# Tuning a helical minibinder against a PIN domain protein

How do you fit a helix onto a surface where greasy side chains sit right beside carboxylates? This site mixes isoleucine, valine, leucine and tyrosine with aspartate and glutamate, so a binder has to bury hydrocarbon without stranding polar groups. The target is a predicted PIN domain nuclease from Actinomycetes, possibly part of a toxin-antitoxin system.

Target sequence: MRFLADKNISVRLCDHLRAAGHDAVHVDHVGLYDAGDADLLEHARFDQRVVVSAFTDFGLLLAAQRSYGPSVLLTREISVAPAAVLADYFLAHLDLVAHDLRQGAIVAFGAHGIRVRRLPLG

Starting binder, 65 residues: MSEEMMKNFEKFVEENYEEIKKMNDDELTKAGKLFIELLEKKLGKELSPQERTYFTVGIHVAAAQ

Predicted complex (target, then binder):
């Protein structure tokens, strides 16, 4: 699967996802470190990447635009885990949500489970 | 994940909270794996990969509170 990790995501998580066969890039490595949230979403949509982020500001933007994409994976509270532990969580759950992510969804990973909202919101 | 698994985890965290707050990342990961081993023994079955990641991640979340 193709990912674009926001600046609040560890570069090491991207390394782990690539080692598992995914196409993961970090904003720092593609010249997007200083991009605003709207620009990040637009880049990910054109490059057909799922955005990975710890924070939820993207939901408001996607709802306001009634957008079908990009899909977003939110780590939320579990982002405190070391990159290797977080990677294990990702790899254990990606197949469960892969169809939703390919069709357009916001997926929130959590300490107590996963929540999925299909795009467009609202 | 079953209500029984969650209750066991909550009890483990509550009973060991002071130690958990002092642990570094490696110690926390080992504590989570220990909890999984003890829970598997108690339940007489192996946890799924998803269930295991909830507890290794969950202990890091608990320590960050």

The structures and effects described here come from computer models, and none has been checked at the bench. Each variant is built on the running best and compared with it. Mutations are always in the binder, mostly in its third helix, while residues numbered 77 and above belong to the target.

## Asp25Glu/Val57Ile

Asp25, in the binder's second helix, rests on target Pro82, and Val57, in the third, sits against Ile78 and Tyr89. The variant ranks worse, so the starting design stays. Glu25 still meets Pro82 and Ile57 adds Val85, so the contacts offer no obvious explanation.

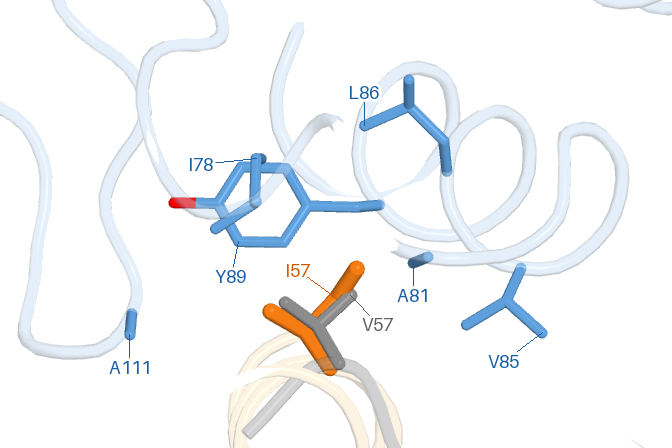
Val57Ile near Ile78, Val85 and Tyr89, with the old side chain gray, the new one orange and target residues blue. Each close-up shows one of several predicted models, with close polar atoms joined by dashes; the text follows the consensus of the predictions, so the two can differ.

## Pro49Glu/Thr53Arg

Pro49 only grazes Ala92, while Thr53 lies against Asp88 and Tyr89. This pair is expected to hurt badly, and the model cannot place the binder reliably. Glutamate may be repelled by Asp88, or arginine may be too long for threonine's spot.

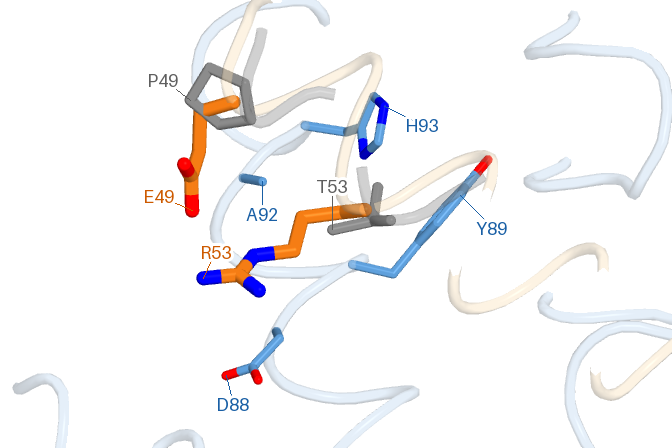
Pro49Glu and Thr53Arg beside Asp88, Tyr89, Ala92 and His93.

## Asp25Gly/Val61Asn

Asp25 touches Pro82, and Val61, near the end of the third helix, contacts Glu77 and Ile78. The result ranks far worse, with no dependable binding mode. Glycine could loosen the second helix, and asparagine puts a polar amide against hydrophobic Ile78.

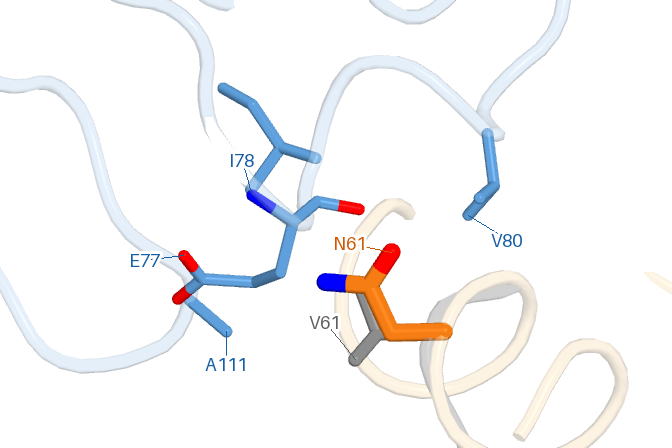
Val61Asn overlaid on the earlier pose, near Glu77, Ile78 and Val80.

## Gln50Met

Gln50 hydrogen bonds to the backbone of Ala92 and leans on His93 and Leu96. With methionine, binding is predicted to be weaker. Met50 touches Ala92 and His93 but loses Leu96 and the hydrogen bond, suggesting that a polar tip is useful here.

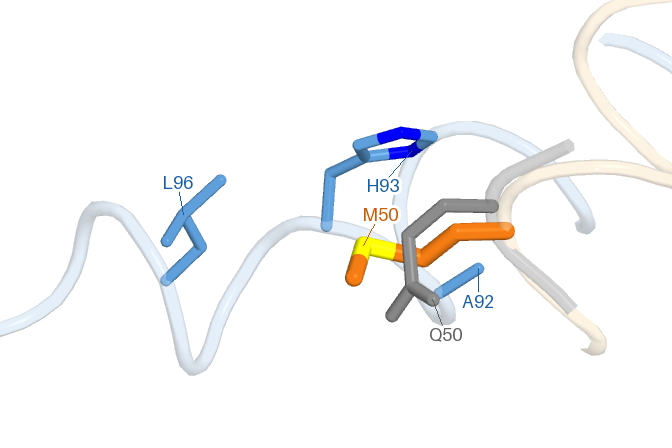
Gln50Met next to Ala92, His93 and Leu96.

## Thr29Trp/Thr53Ala

Thr29, in the second helix, just brushes Val85, and Thr53 meets Asp88 and Tyr89. The combination ranks worse. Trp29 finds no lasting partner and Ala53 keeps only Tyr89, although binder His60 picks up Val85. Alanine may underfill the space, but the tryptophan could also contribute.

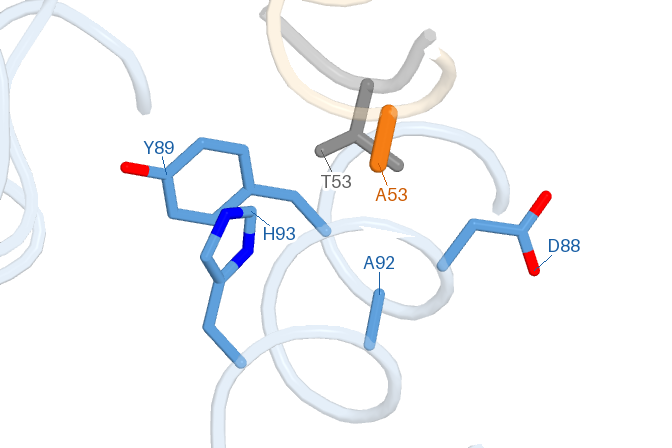
Thr53Ala beside Asp88 and Tyr89.

## Val57Ile

Here Val57, against Ile78 and Tyr89, is the only residue changed. The mutation is expected to hurt, even though Ile57 keeps both partners and both it and binder Thr56 gain Val85. Perhaps the extra carbon crowds a snug fit. It could account for the loss with Asp25Glu/Val57Ile too.

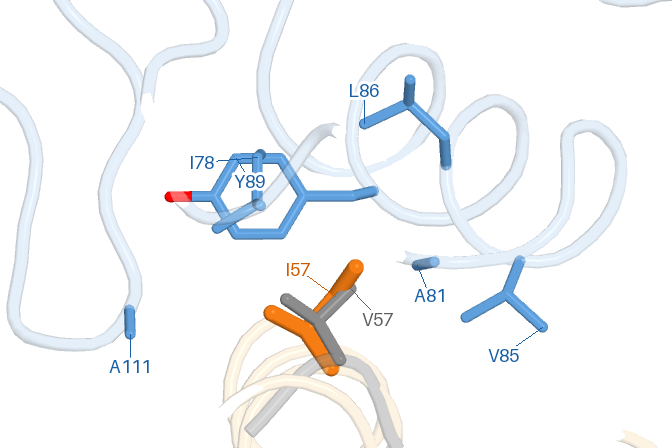
Val57Ile among Ile78, Val85, Leu86 and Tyr89.

## Val61Ala

This mutation trims the side chain lying on Glu77 and Ile78. Predicted binding is much weaker, and no convincing pose remains. Since nothing else changes, valine's branched hydrocarbon is probably an anchor for this end of the helix.

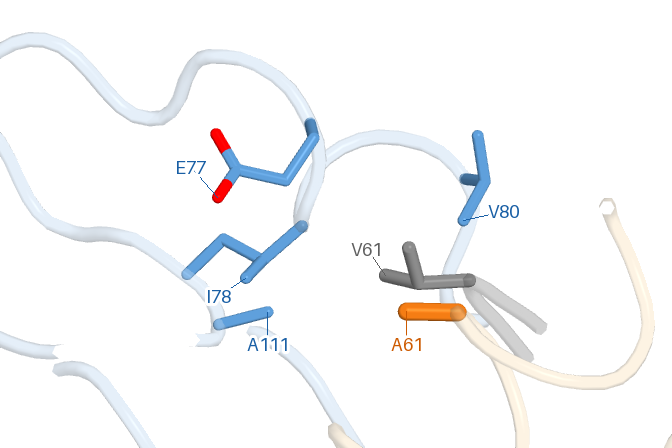
Val61Ala near Glu77, Ile78, Val80 and Ala111.

## His60Arg/Val61Ala

His60 covers the target loop residues Ala81 and Pro82, next to Val61 on Glu77 and Ile78. The variant ranks far worse, and its placement is uncertain. Val61Ala does that alone, so all we learn about arginine is that it offers no rescue.

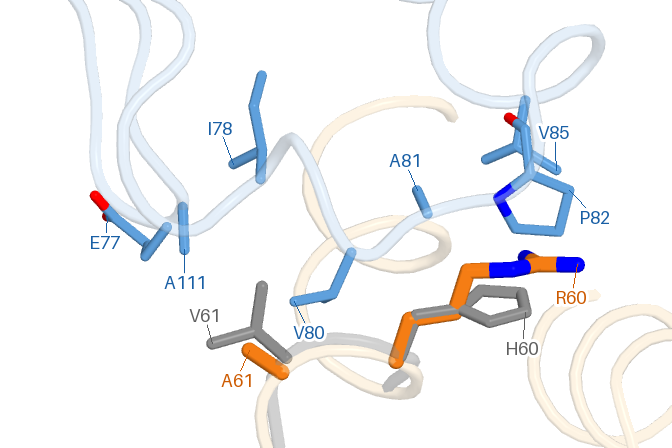
His60Arg and Val61Ala overlaid on the earlier pose, near Glu77, Ile78, Ala81 and Pro82.

## Pro49Arg

Pro49, early in the third helix, makes only glancing contact with Ala92. The arginine variant is predicted to bind more tightly and becomes the running best. Arg49 forms a salt bridge with Asp88 and lies along Leu91 and Ala92. Its hydrocarbon stem and charged tip seem well matched to this mixed patch.

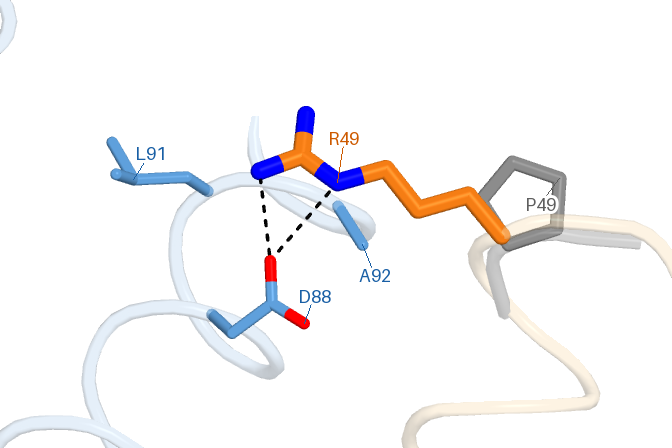
Pro49Arg with Asp88, Leu91 and Ala92.

## Thr53Asn/His60Trp

Thr53 sits on Asp88 and Tyr89, and His60 on Ala81 and Pro82. Changing both is expected to hurt severely, leaving no trustworthy pose. Asparagine lacks threonine's methyl group and tryptophan may overfill the space by the loop, but the effects cannot be separated.

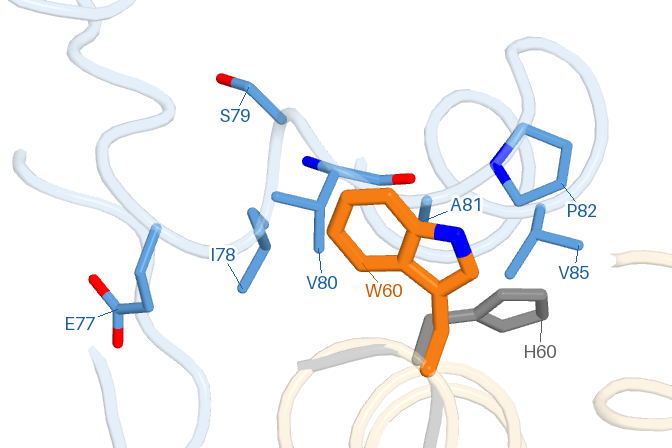
His60Trp overlaid on the earlier pose, near Val80, Ala81, Pro82 and Val85.

## Gln50Leu

In the running best, Gln50 touches His93 and still hydrogen bonds to the Ala92 backbone. Leucine ranks worse. It contacts Ala92, His93 and Leu96, while Thr56 gains Val85 and Arg49 slips off Leu91. As with methionine, nonpolar packing apparently does not repay the missing hydrogen bond.

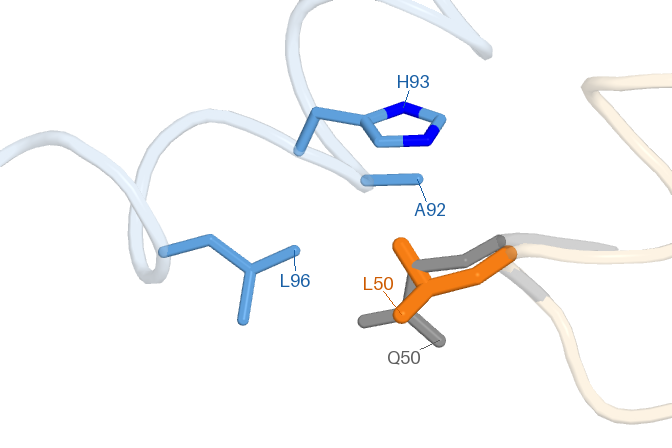
Gln50Leu against Ala92, His93 and Leu96.

## Arg49His/Thr53Val

Arg49 pairs with Asp88 and touches Leu91 and Ala92, while Thr53 contacts Asp88 and Tyr89. This variant is predicted to bind far more weakly. His49 retains only Ala92, and Val53 keeps threonine's partners. Binder Tyr54 trades His93 and Gly113 for a hydrogen bond to the Ala111 backbone. The lost salt bridge is a likely cost, and removing the hydroxyl beside Asp88 may be another.

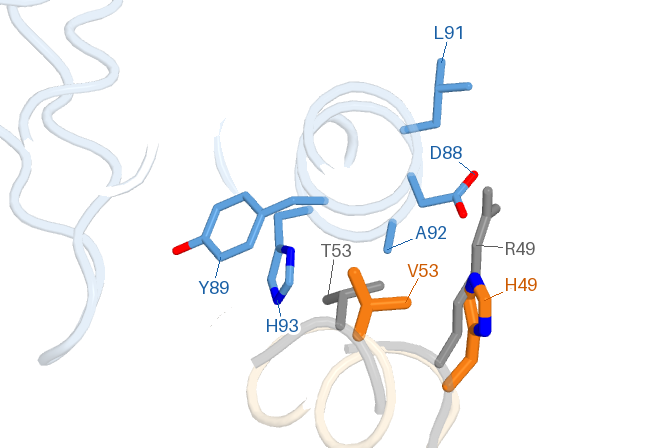
Arg49His and Thr53Val near Asp88, Tyr89, Leu91 and Ala92.

## Arg49Gln/Tyr54Trp

Arg49 engages Asp88, Leu91 and Ala92, and Tyr54 lies against Tyr89, His93, Ala111 and Gly113. The pair ranks worse. Gln49 barely reaches Ala92, Trp54 spreads across Tyr89 and Gly110 through Gly113, and Thr56 gains Val85. The broader ring apparently fails to make up for the lost charge pair, and may carry its own cost.

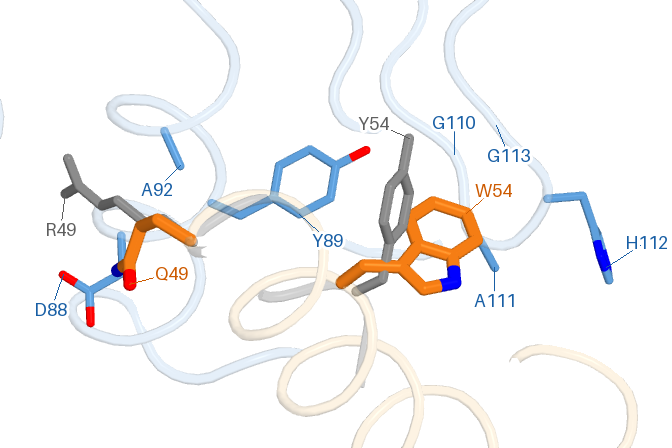
Arg49Gln and Tyr54Trp with Asp88, Tyr89, Ala92 and Gly110 through Gly113.

## Gln50Lys/His60Phe

Gln50 holds the Ala92 backbone and touches His93, while His60 rests on Ala81 and Pro82. Together the mutations are expected to help, and both join Arg49 in the running best.

Lys50 preserves the hydrogen bond, lies along Ala92, His93 and Leu96, and adds a salt bridge to Asp95. Phe60 extends the loop contact to Val85. Meanwhile, Tyr54 exchanges His93 and Gly113 for a hydrogen bond to the Ala111 backbone, and Val61 loses a contact with Ala111. A cation near aspartate and a nonpolar ring on a nonpolar patch both make sense, but neither is tested alone.

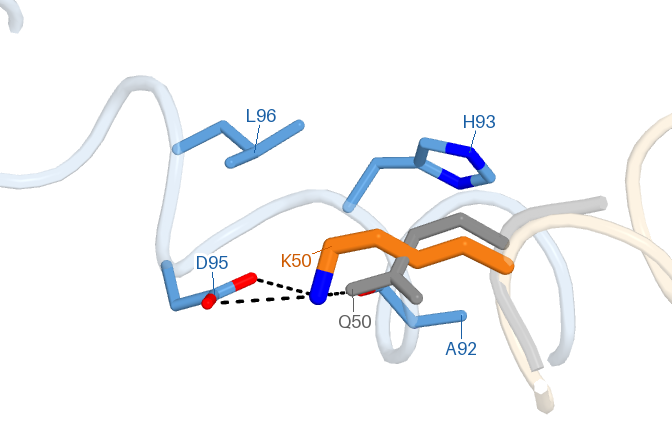
Gln50Lys with Ala92, His93, Asp95 and Leu96.

## Met6Glu/Tyr54His

Met6, in the first helix, touches His112 in the starting design but by now has no steady partner. Tyr54 contacts Tyr89 and bonds to the Ala111 backbone. The variant ranks better, and both mutations are carried forward. Glu6 also makes no steady contact, His54 only skims Tyr89, His93 and Ala111, and Val61 regains Ala111. The contacts do not really explain the gain, though a smaller ring might let the helix settle.

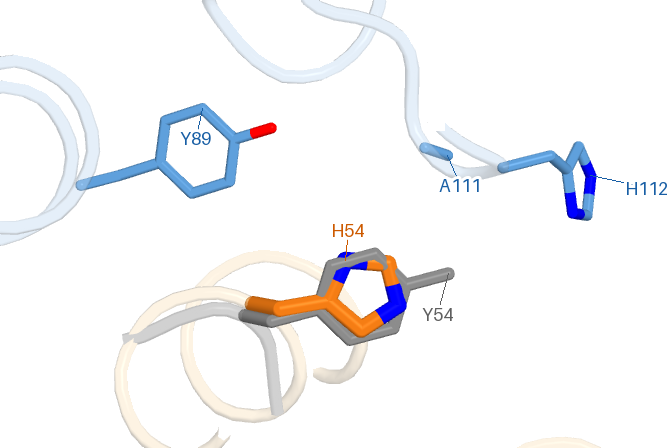
Tyr54His near Tyr89, Ala111 and His112.

## Ala64Ser

Ala64, at the binder's C-terminal end, touches Val80. Serine ranks about the same, so the running best keeps alanine. Ser64 maintains the contact, suggesting that this edge tolerates a small hydroxyl.

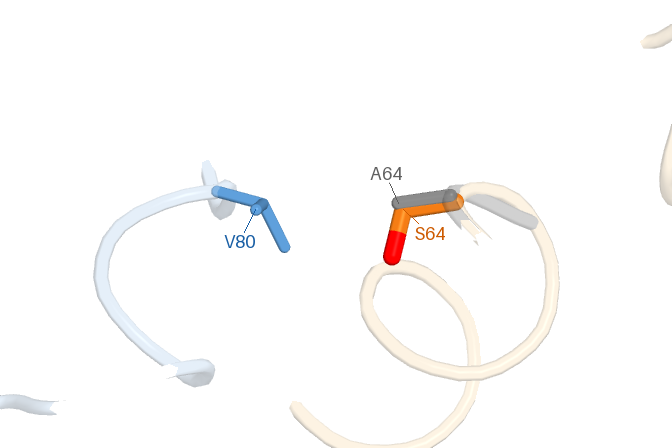
Ala64Ser beside Val80.

## Lys50Arg/Val57Met

Lys50 pairs with Asp95, hydrogen bonds with Ala92 and His93, and touches Leu96. Val57 now contacts Ile78, Val85 and Tyr89. Much weaker binding is predicted for this variant. Met57 keeps valine's partners and Arg50 keeps the Ala92 bond, but the His93 hydrogen bond and the salt bridges to Asp95 and Asp88 disappear. Either larger side chain might shift the helix enough to disturb those pairings.

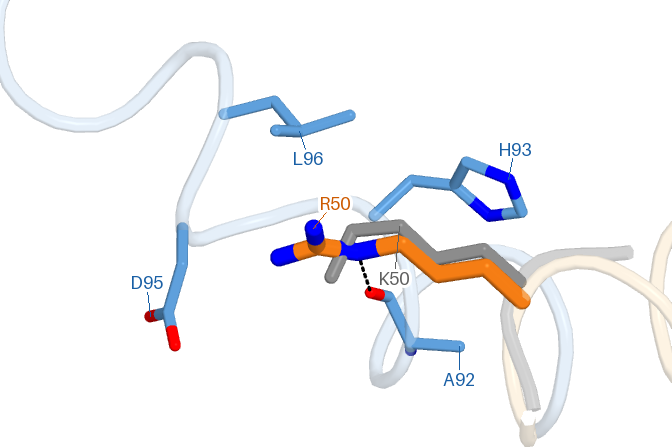
Lys50Arg near Ala92, His93, Asp95 and Leu96.

## Val57Asp/Val61Phe

Val57 sits on Ile78, Val85 and Tyr89, and Val61 on Glu77, Ile78 and Ala111. Replacing both ranks far worse, and the model settles on no clear pose. Burying a carboxylate in hydrocarbon is probably costly, and phenylalanine may be too bulky.

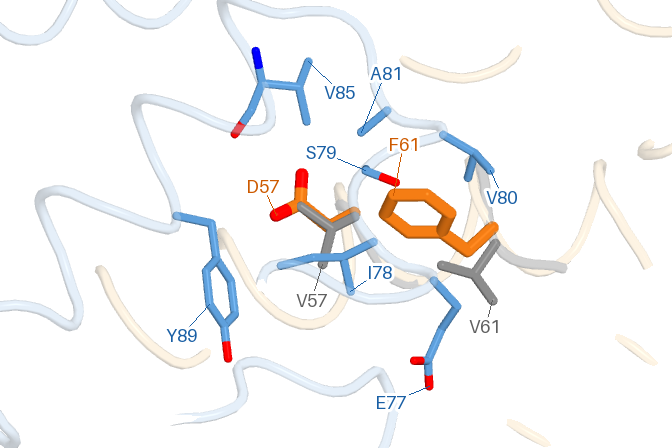
Val57Asp and Val61Phe overlaid on the earlier pose, near Glu77, Ile78, Val85 and Tyr89.

## The final design

The overall best carries Met6Glu/Pro49Arg/Gln50Lys/Tyr54His/His60Phe. It ranks far better than the start, and its interface is predicted with confidence.

Final sequence: MSEEMEKNFEKFVEENYEEIKKMNDDELTKAGKLFIELLEKKLGKELSRKERTHFTVGIFVAAAQ

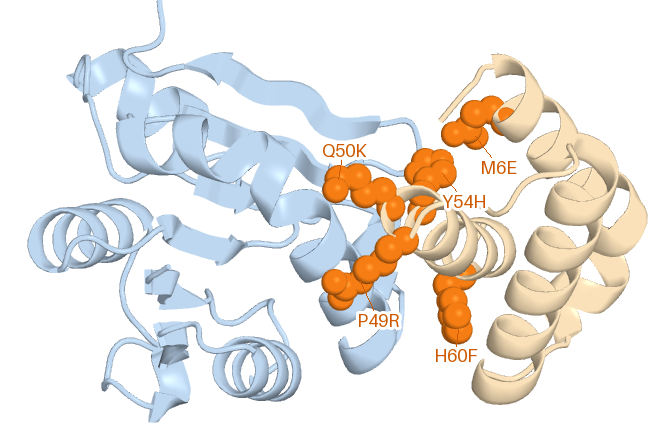
The final complex, with the target pale blue, the binder pale orange and side chains that differ from the start as orange spheres.

## What this target wants

The predictions favor a helix with long cations at one end and compact hydrophobic residues farther along. Binder Arg49 pairs with target Asp88 and Lys50 with Asp95, each laying its stem on neighboring nonpolar residues. Purely hydrophobic replacements at 50 rank worse, and a conserved charge does not guarantee a conserved salt bridge.

Around target Ile78, the models prefer valine at both 57 and 61. Even isoleucine is disfavored at 57, as is alanine at 61. Phe60 suits the Ala81, Pro82 and Val85 patch, and Thr53 is worth keeping against Asp88 and Tyr89, although the evidence for both comes from paired mutations. Asp25, Thr56 and Ala64 supply the remaining packing, and position 54 appears not to need a large ring.

Avoid polar residues in the valine positions, losing the charge pairs, and adding bulk just to touch more of the target, since extra contacts repeatedly accompany weaker predicted binding.